# Fitting a nanobody to an actinomycete UPF0102 protein

An arginine on a loop of the target, the UPF0102 protein SAMN04488242_1074 from Actinomycetes, offers a binder both a positive charge and a long side chain to lean on. Nearby lie a leucine-rich helix and a strand with backbone groups available for hydrogen bonding.

The target sequence is: MVRLGKVSRALGNHGERCAARYLETLGLEIVERNWRCPRGELDIVAFDPAEDTLVFVEVKTRSGPGFGSPLEAITYAKARRLYQLALLWLGSSGRRARHIRVDGVGVLFGGGAPQISHIRGIAS

The starting binder, a 119-residue nanobody, is: QVQLQESGGGLVQAGGSLRLSCAASGFTFDFNLDGWYRQAPGKEREFVAWILDEILAVYADSVKGRFTISRDNAKNTVYLQMNSLKPEDTAVYYCARLVVEYWKLYDYWGQGTQVTVSS

Predicted complex (target, then binder):
Amino acid sequence: MVRLGKVSRALGNHGERCAARYLETLGLEIVERNWRCPRGELDIVAFDPAEDTLVFVEVKTRSGPGFGSPLEAITYAKARRLYQLALLWLGSSGRRARHIRVDGVGVLFGGGAPQISHIRGIAS
Amino acid sequence: QVQLQESGGGLVQAGGSLRLSCAASGFTFDFNLDGWYRQAPGKEREFVAWILDEILAVYADSVKGRFTISRDNAKNTVYLQMNSLKPEDTAVYYCARLVVEYWKLYDYWGQGTQVTVSS
């Protein structure tokens, strides 16, 4: 029985690799993956050289049919936490850009090629 | 815009303590990452500590367990409590604030305060 929203660690890692490849097709450079601090974690940090923008990406992976798109789980409170984590990463890494942005990428595995959904810019 | 003013530096004997303060004036933001850097003569400026949301702090390895960063949002002031000071802690200490405003990233810096630790 397939349970809604449950993802094995291996499938989640595969989803993040799919998200990273997708972001690269958009011209983004992957700067960091799976960064952790006491407050939480950042899945992907990417850089858009065309816009001089660091993009902090939350990846959600799902398998099988069920509860909506993978991105339905990104709430306002989670988006605010992602902005806080982005600031902490910037302070710790010393990396800078003109702009920052927080994005969500959903990866749905359902028997064929993975389906990618992408929300650009989540309110702070 | 944002102005940062350090205070609390001075001369102290090894093993002693100091508390630095950084008063911020100007705009306040929902998200403030405040921190301390230091620079010894002839050396590059180095990270000391950052604080987010008054409770999440990150420290350089060289100061962990000896220094504590804190923030009082009501006074818009950041503190660095420095205990068990060593001669190698001698430096000019700068406070900094990292903010995002309308998706732009800004660094604000204070003028610095001297800390000298004698043996």

That arginine is Arg96; numbering runs sequentially along each chain, without an antibody scheme. All structures and binding effects described here come from computation, not measurement. Each candidate is built on and compared with the working design, the best binder so far.

## CDR3 and CDR2 around the target helix

The binder's Leu98 rests against target Leu87, Leu90 and Arg96. Its CDR3 partner Leu105 also touches Leu90 and Arg96, and forms a backbone hydrogen bond with target Arg98. With histidine in place of Leu98 and phenylalanine in place of Leu105, does the binder still hold on as well as before?

No, it is predicted to hold on far less well, and the edits are dropped. No reliable bound arrangement emerges. The rings may fit poorly where leucines sat, but neither edit can be blamed alone.

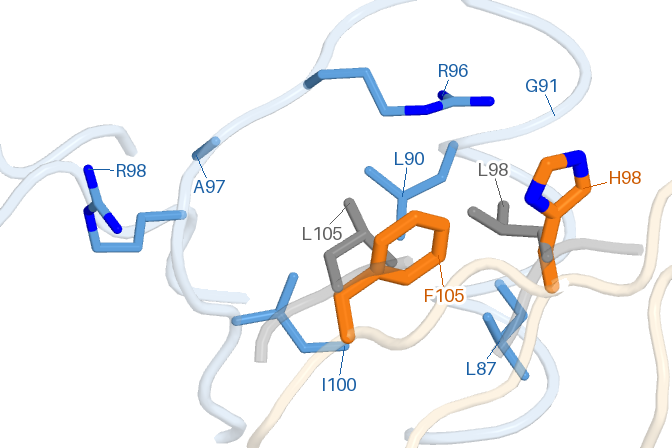
Histidine in place of Leu98 and phenylalanine in place of Leu105, with old side chains gray, new ones orange and target residues, including Leu87, Leu90 and Arg96, blue. The close-ups each come from a single predicted structure, whose polar contacts are dashed; the discussion ignores those that don't recur across predictions.

In CDR2, Val58 touches target Leu88, while Lys104 in CDR3 only grazes target Arg98 and His99. How do tyrosine in place of Val58 and glutamate in place of Lys104 look for binding?

Unremarkable, with predicted binding about unchanged, so neither is kept. Tyr58 finds no lasting contact, and Glu104 lies against His99. Either both positions are tolerant or their effects cancel.

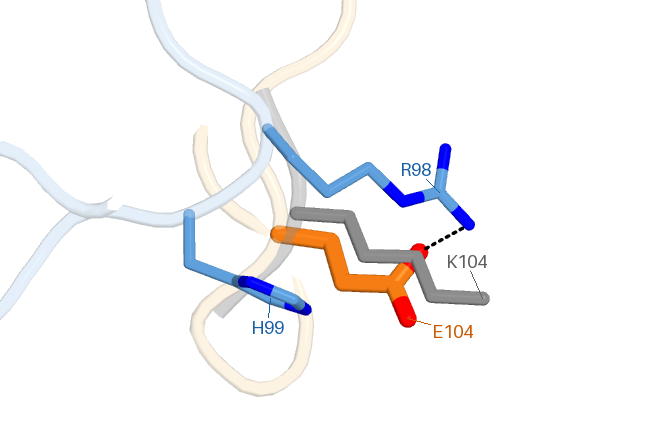
Glutamate in place of Lys104, beside target Arg98 and His99.

The binder's Asp107, in CDR3, lies against target Arg96 and forms a salt bridge with it. What happens to affinity with tryptophan in place of Asp107?

Predicted affinity falls steeply, and aspartate stays. The candidate cannot be placed on the target with confidence. A bulky, neutral ring cannot supply the salt bridge and may also crowd the arginine.

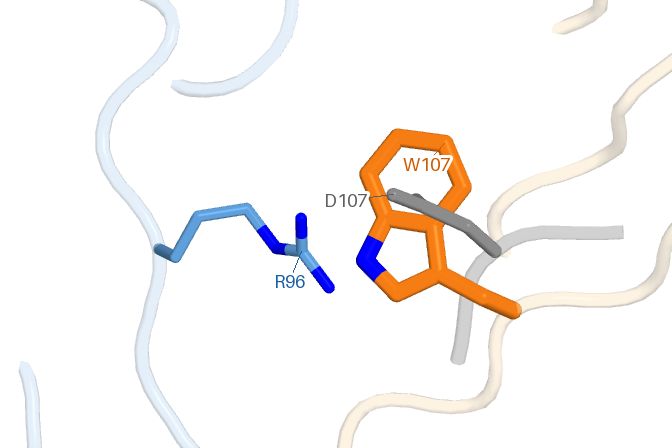
Tryptophan in place of Asp107, beside target Arg96.

Leu52 in CDR2 leans on Gln84 of the target helix. With threonine in place of Leu52, does the binder hold on as well as before?

Yes, about as well in the prediction, and the edit is not adopted. Thr52 touches target Leu88 instead, and binder Glu54 gains a salt bridge with target Arg80. The contacts seem to be traded without net gain.

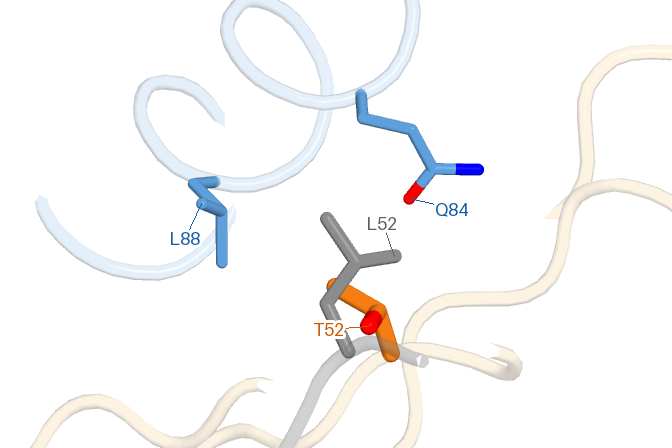
Threonine in place of Leu52, with target Gln84 and Leu88.

Asp30 in CDR1 has no stable partner on the target, whereas binder Leu98 meets Leu87, Leu90 and Arg96. How do proline in place of Asp30 and phenylalanine in place of Leu98 look for binding?

Poor; computed binding deteriorates greatly, and both are discarded. There is no trustworthy complex to inspect. Phenylalanine may be the wrong shape despite being hydrophobic, or proline may distort CDR1.

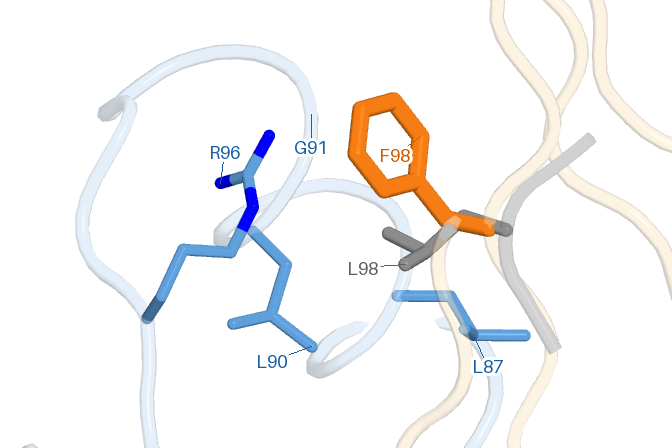
Phenylalanine in place of Leu98, among target Leu87, Leu90, Gly91 and Arg96.

## The target strand and the neighboring helix

The binder's Lys104 only brushes target Arg98 and His99. What happens to affinity with arginine in place of Lys104?

Predicted affinity holds steady, and lysine remains. Arg104 settles against His99 but brings its positive charge near that of Arg98, so repulsion may offset the added contact.

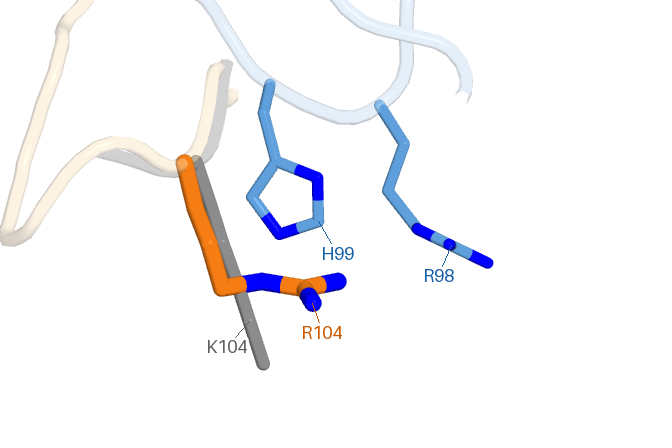
Arginine in place of Lys104, near target Arg98 and His99.

Back in CDR2, Leu52 still touches target Gln84. Does a candidate with valine in place of Leu52 hold on as well as the working design?

Yes, it is expected to do about as well, which leaves the working design unchanged. Val52 keeps the Gln84 contact and adds target Leu88. Since threonine is also tolerated, this position appears not to need leucine's full length.

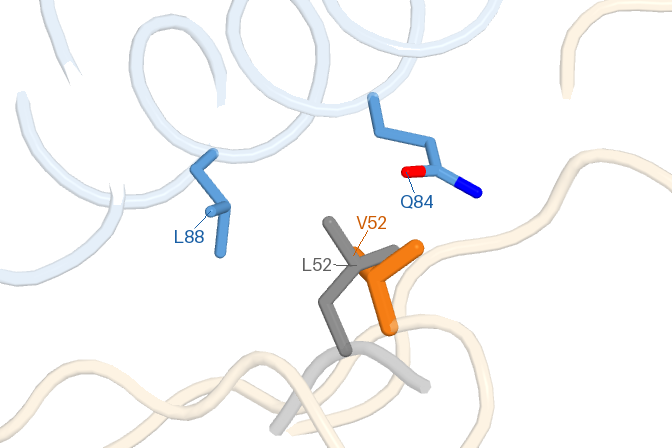
Valine in place of Leu52, with target Gln84 and Leu88.

Trp103 in CDR3 makes a backbone-to-backbone hydrogen bond with Ile100 of the target strand. How does glycine in place of Trp103 look for binding?

Promising: predicted binding improves, and Gly103 enters the working design. The hydrogen bond survives, as it needs no side chain. The contacts do not explain the gain, though glycine's flexibility may let the loop meet the strand with less strain.

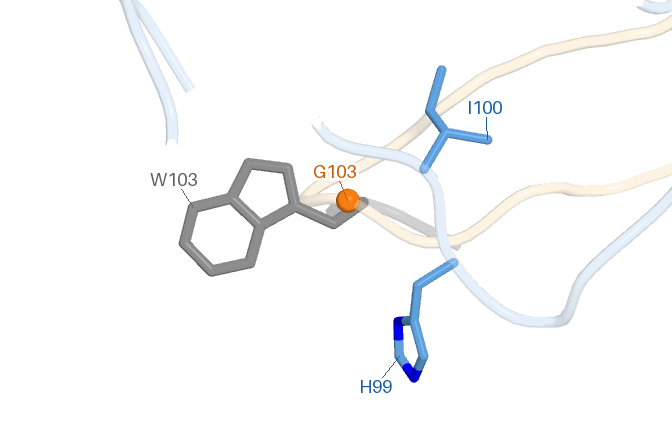
Glycine in place of Trp103, alongside target His99 and Ile100.

The binder's Leu98 sits by target Leu87, Leu90 and the positively charged Arg96. What happens to affinity with aspartate in place of Leu98?

Computed affinity falls sharply, and leucine is retained. No dependable binding geometry is found. Burying a carboxylate against the helix leucines probably costs more than the nearby arginine can repay.

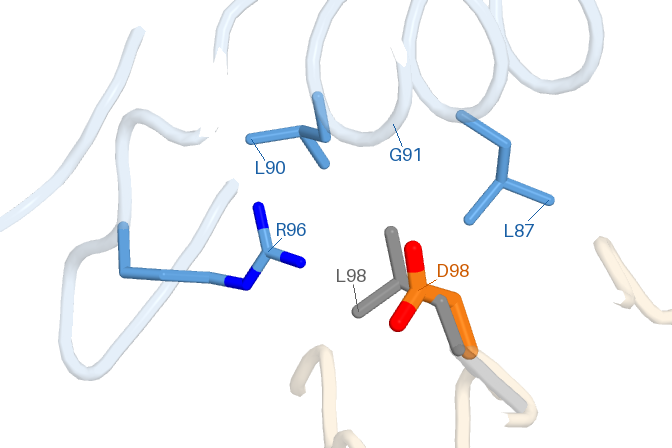
Aspartate in place of Leu98, laid onto the earlier design's pose near target Leu87, Leu90 and Arg96.

In the starting complex, Asp53 of CDR2 hydrogen-bonds to target Gln84, and binder Leu98 lies between the target's helix leucines and Arg96. With histidine in place of Asp53 and glutamine in place of Leu98, does the binder hold on as well as before?

No, the prediction is for a much weaker hold, and both edits are set aside. The binder's placement is again uncertain. Polar glutamine may suit the leucines poorly, consistent with the other replacements of Leu98, but His53 could contribute too.

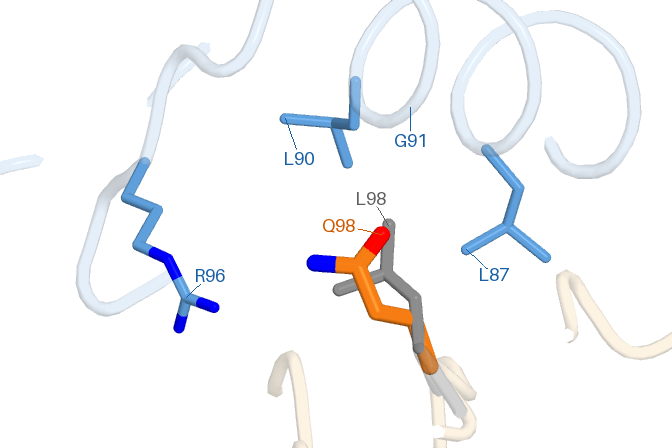
Glutamine in place of Leu98, among target Leu87, Leu90, Gly91 and Arg96.

## The helix leucines and the flanking loops

Leu56 in CDR2 touches target Arg39 and Leu88, and binder Lys104 now rests on target His99. How do tryptophan in place of Leu56 and glycine in place of Lys104 look for binding?

Unremarkable, with modelled binding much the same, and neither is carried forward. Trp56 keeps the leucine's partners and reaches target Cys37, while Gly104 only skims Arg98 and His99. A gain at one site may balance a loss at the other.

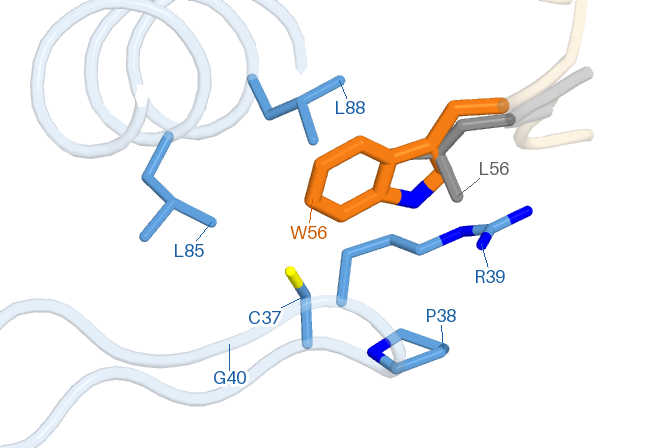
Tryptophan in place of Leu56, near target Cys37, Pro38, Arg39 and Leu88.

Leu33 in CDR1 presses against target Leu87 and Leu88, and binder Asp107 pairs with target Arg96. What happens to affinity with serine in place of Leu33 and glutamate in place of Asp107?

Predicted affinity rises greatly, and both edits join Gly103 in the working design. Ser33 hydrogen-bonds to the backbone of Leu87, and Glu107 preserves the salt bridge. The nanobody framework also gains contacts: its Tyr37 hydrogen-bonds to Arg96, and its Phe47 meets target Gly91 and Ser92. Binder Leu98, meanwhile, loses touch with Leu87. A smaller residue at the helix and a longer acid at the arginine may let the binder reseat itself, though their shares cannot be separated.

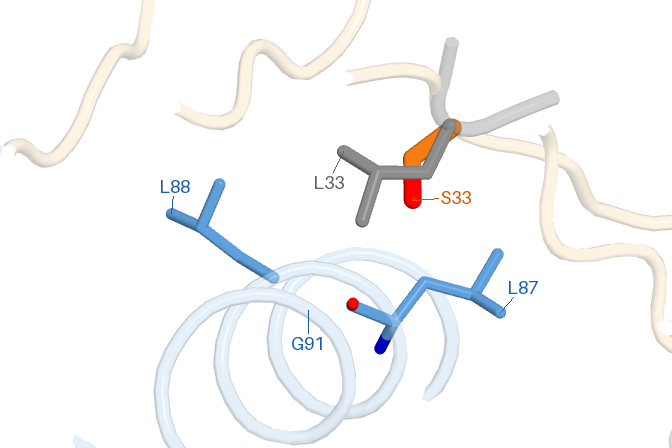
Serine in place of Leu33, with target Leu87, Leu88 and Gly91.

Ala57 in CDR2 makes only glancing contact with target Pro38. With threonine in place of Ala57, does the binder hold on as well as before?

Yes, about as well by prediction, and alanine stays. Thr57 is just as peripheral. Contacts shift elsewhere, with target Leu87 gaining binder Ser33 and Leu52 as close neighbors and losing binder Val100, apparently to no net effect.

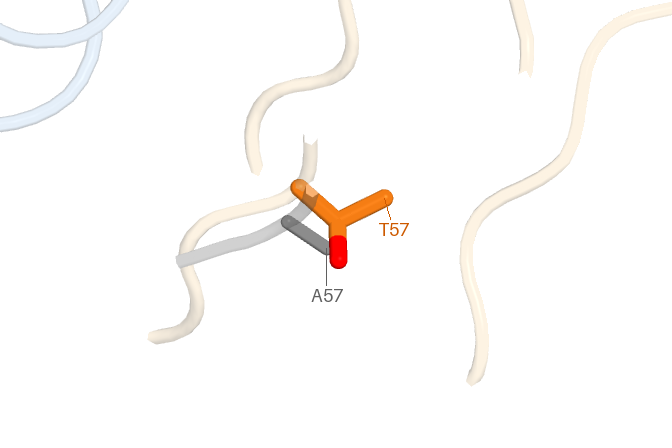
Threonine in place of Ala57, with no target residue close enough to be drawn.

The binder's Leu105 now nestles against target Leu90, Arg96 and Ile100, with its backbone bonded to target Arg98. How does arginine in place of Leu105 look for binding?

Poor; predicted binding deteriorates, and the edit is rejected. The backbone bond persists, but Arg105 loses Leu90 and puts a positive charge beside Arg96. Binder Leu98 and Glu107 no longer lie snugly against Arg96, and binder Tyr37 shifts its hydrogen bond to the backbone of target Gly94. Repulsion and lost hydrophobic contact are the likely causes.

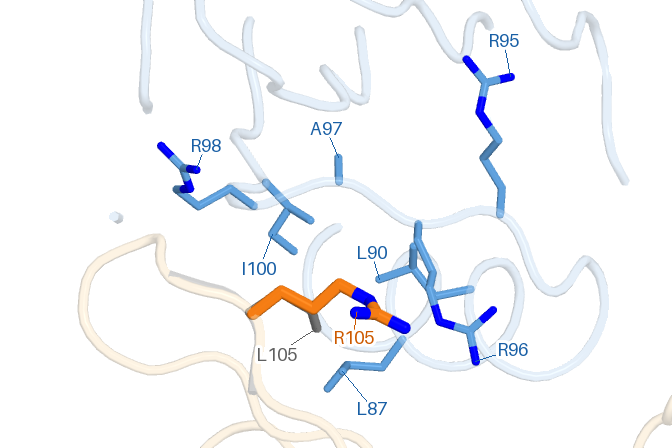
Arginine in place of Leu105, near target Leu90, Arg96, Arg98 and Ile100.

Val58 in CDR2 rests on target Leu88. What happens to affinity with isoleucine in place of Val58?

Computed affinity holds steady, so valine stays. Ile58 keeps Leu88 and also reaches target Trp35 and Ser92, but these added contacts seem to contribute little.

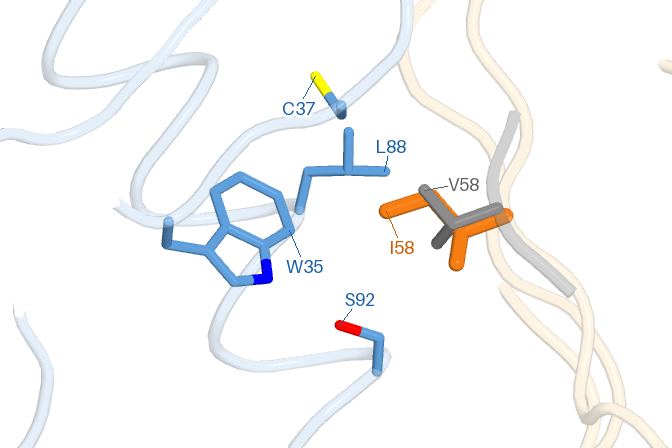
Isoleucine in place of Val58, with target Trp35, Cys37, Leu88 and Ser92.

## CDR1 at the helix and CDR3 at the strand

Phe31 in CDR1 touches target Arg80, Tyr83, Gln84 and Ser124, while binder Lys104 lies on target His99, close to Arg98. With aspartate in place of Phe31 and arginine in place of Lys104, does the binder hold on as well as before?

Yes, its predicted hold is about the same, and neither edit is kept. Asp31 exchanges the ring's contacts for a salt bridge with Arg80, and Arg104 behaves like the lysine. As Arg104 alone is neutral in an earlier candidate, the salt bridge plausibly makes up for the lost ring.

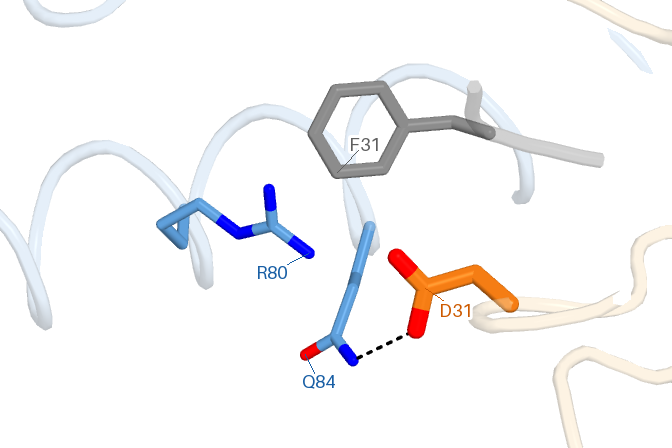
Aspartate in place of Phe31 near target Arg80 and Gln84, with the old binder laid onto the new pose.

The binder's Gly103 and Leu105 form backbone bonds with target Ile100 and Arg98 respectively, and the leucine touches target Leu90, Arg96 and Ile100. How do leucine in place of Gly103 and phenylalanine in place of Leu105 look for binding?

Poor; predicted binding deteriorates severely, and the working design stands. These contacts all persist, and Leu103 even adds target Ser124, so the contacts do not explain the loss. Reduced loop flexibility or an awkwardly fitting ring might, but neither edit is tested alone.

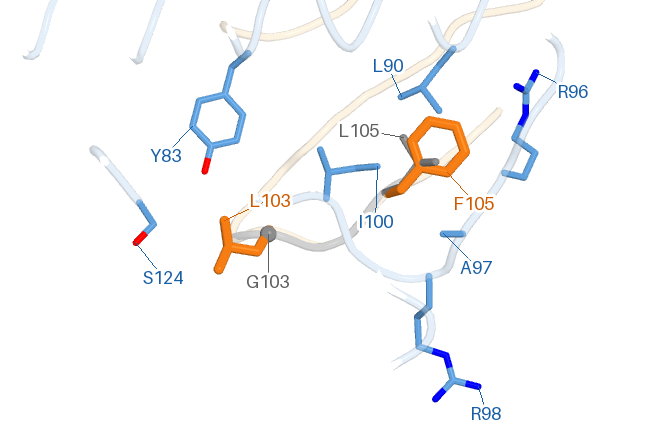
Leucine in place of Gly103 and phenylalanine in place of Leu105, near target Leu90, Arg96, Arg98, Ile100 and Ser124.

## The interface as a whole

The best design overall carries serine in place of Leu33, glycine in place of Trp103 and glutamate in place of Asp107. It is predicted to bind far better than the starting nanobody, and its interface is modelled with confidence.

Its sequence is: QVQLQESGGGLVQAGGSLRLSCAASGFTFDFNSDGWYRQAPGKEREFVAWILDEILAVYADSVKGRFTISRDNAKNTVYLQMNSLKPEDTAVYYCARLVVEYGKLYEYWGQGTQVTVSS

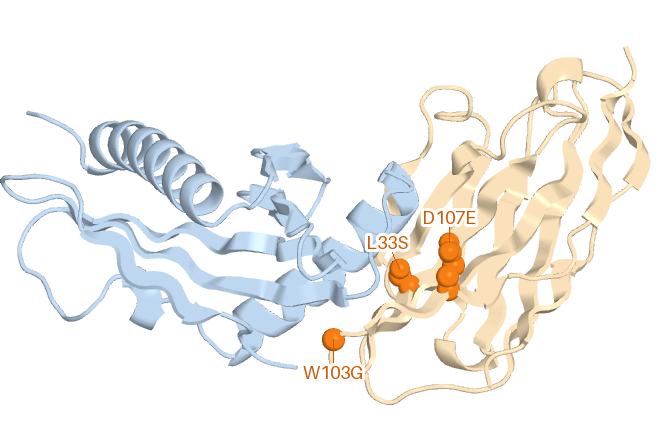
The whole final complex, with the target pale blue, the binder pale orange and side chains that differ from the start as orange spheres.

What does this target want from a binder? The predictions favor a CDR3 that surrounds target Arg96, with leucines at binder positions 98 and 105 that also cover target Leu90, and an acid at 107 for the salt bridge. Backbone bonds from binder positions 103 and 105 fasten the loop to target Ile100 and Arg98, with glycine preferred at 103. Small, polar Ser33 and the longer Glu107 are favored as a pair, accompanied by framework contacts from Tyr37 and Phe47.

Binder positions 31, 52, 56, 57, 58 and 104 accept the replacements tried, some only in pairs, without predicted gain, so extra contacts are no guarantee of progress. The clearest things to avoid in the binder are a negative charge at 98, a positive charge at 105 and a bulky neutral ring at 107. Paired edits also cast suspicion on polar or aromatic side chains at 98, leucine at 103 and phenylalanine at 105.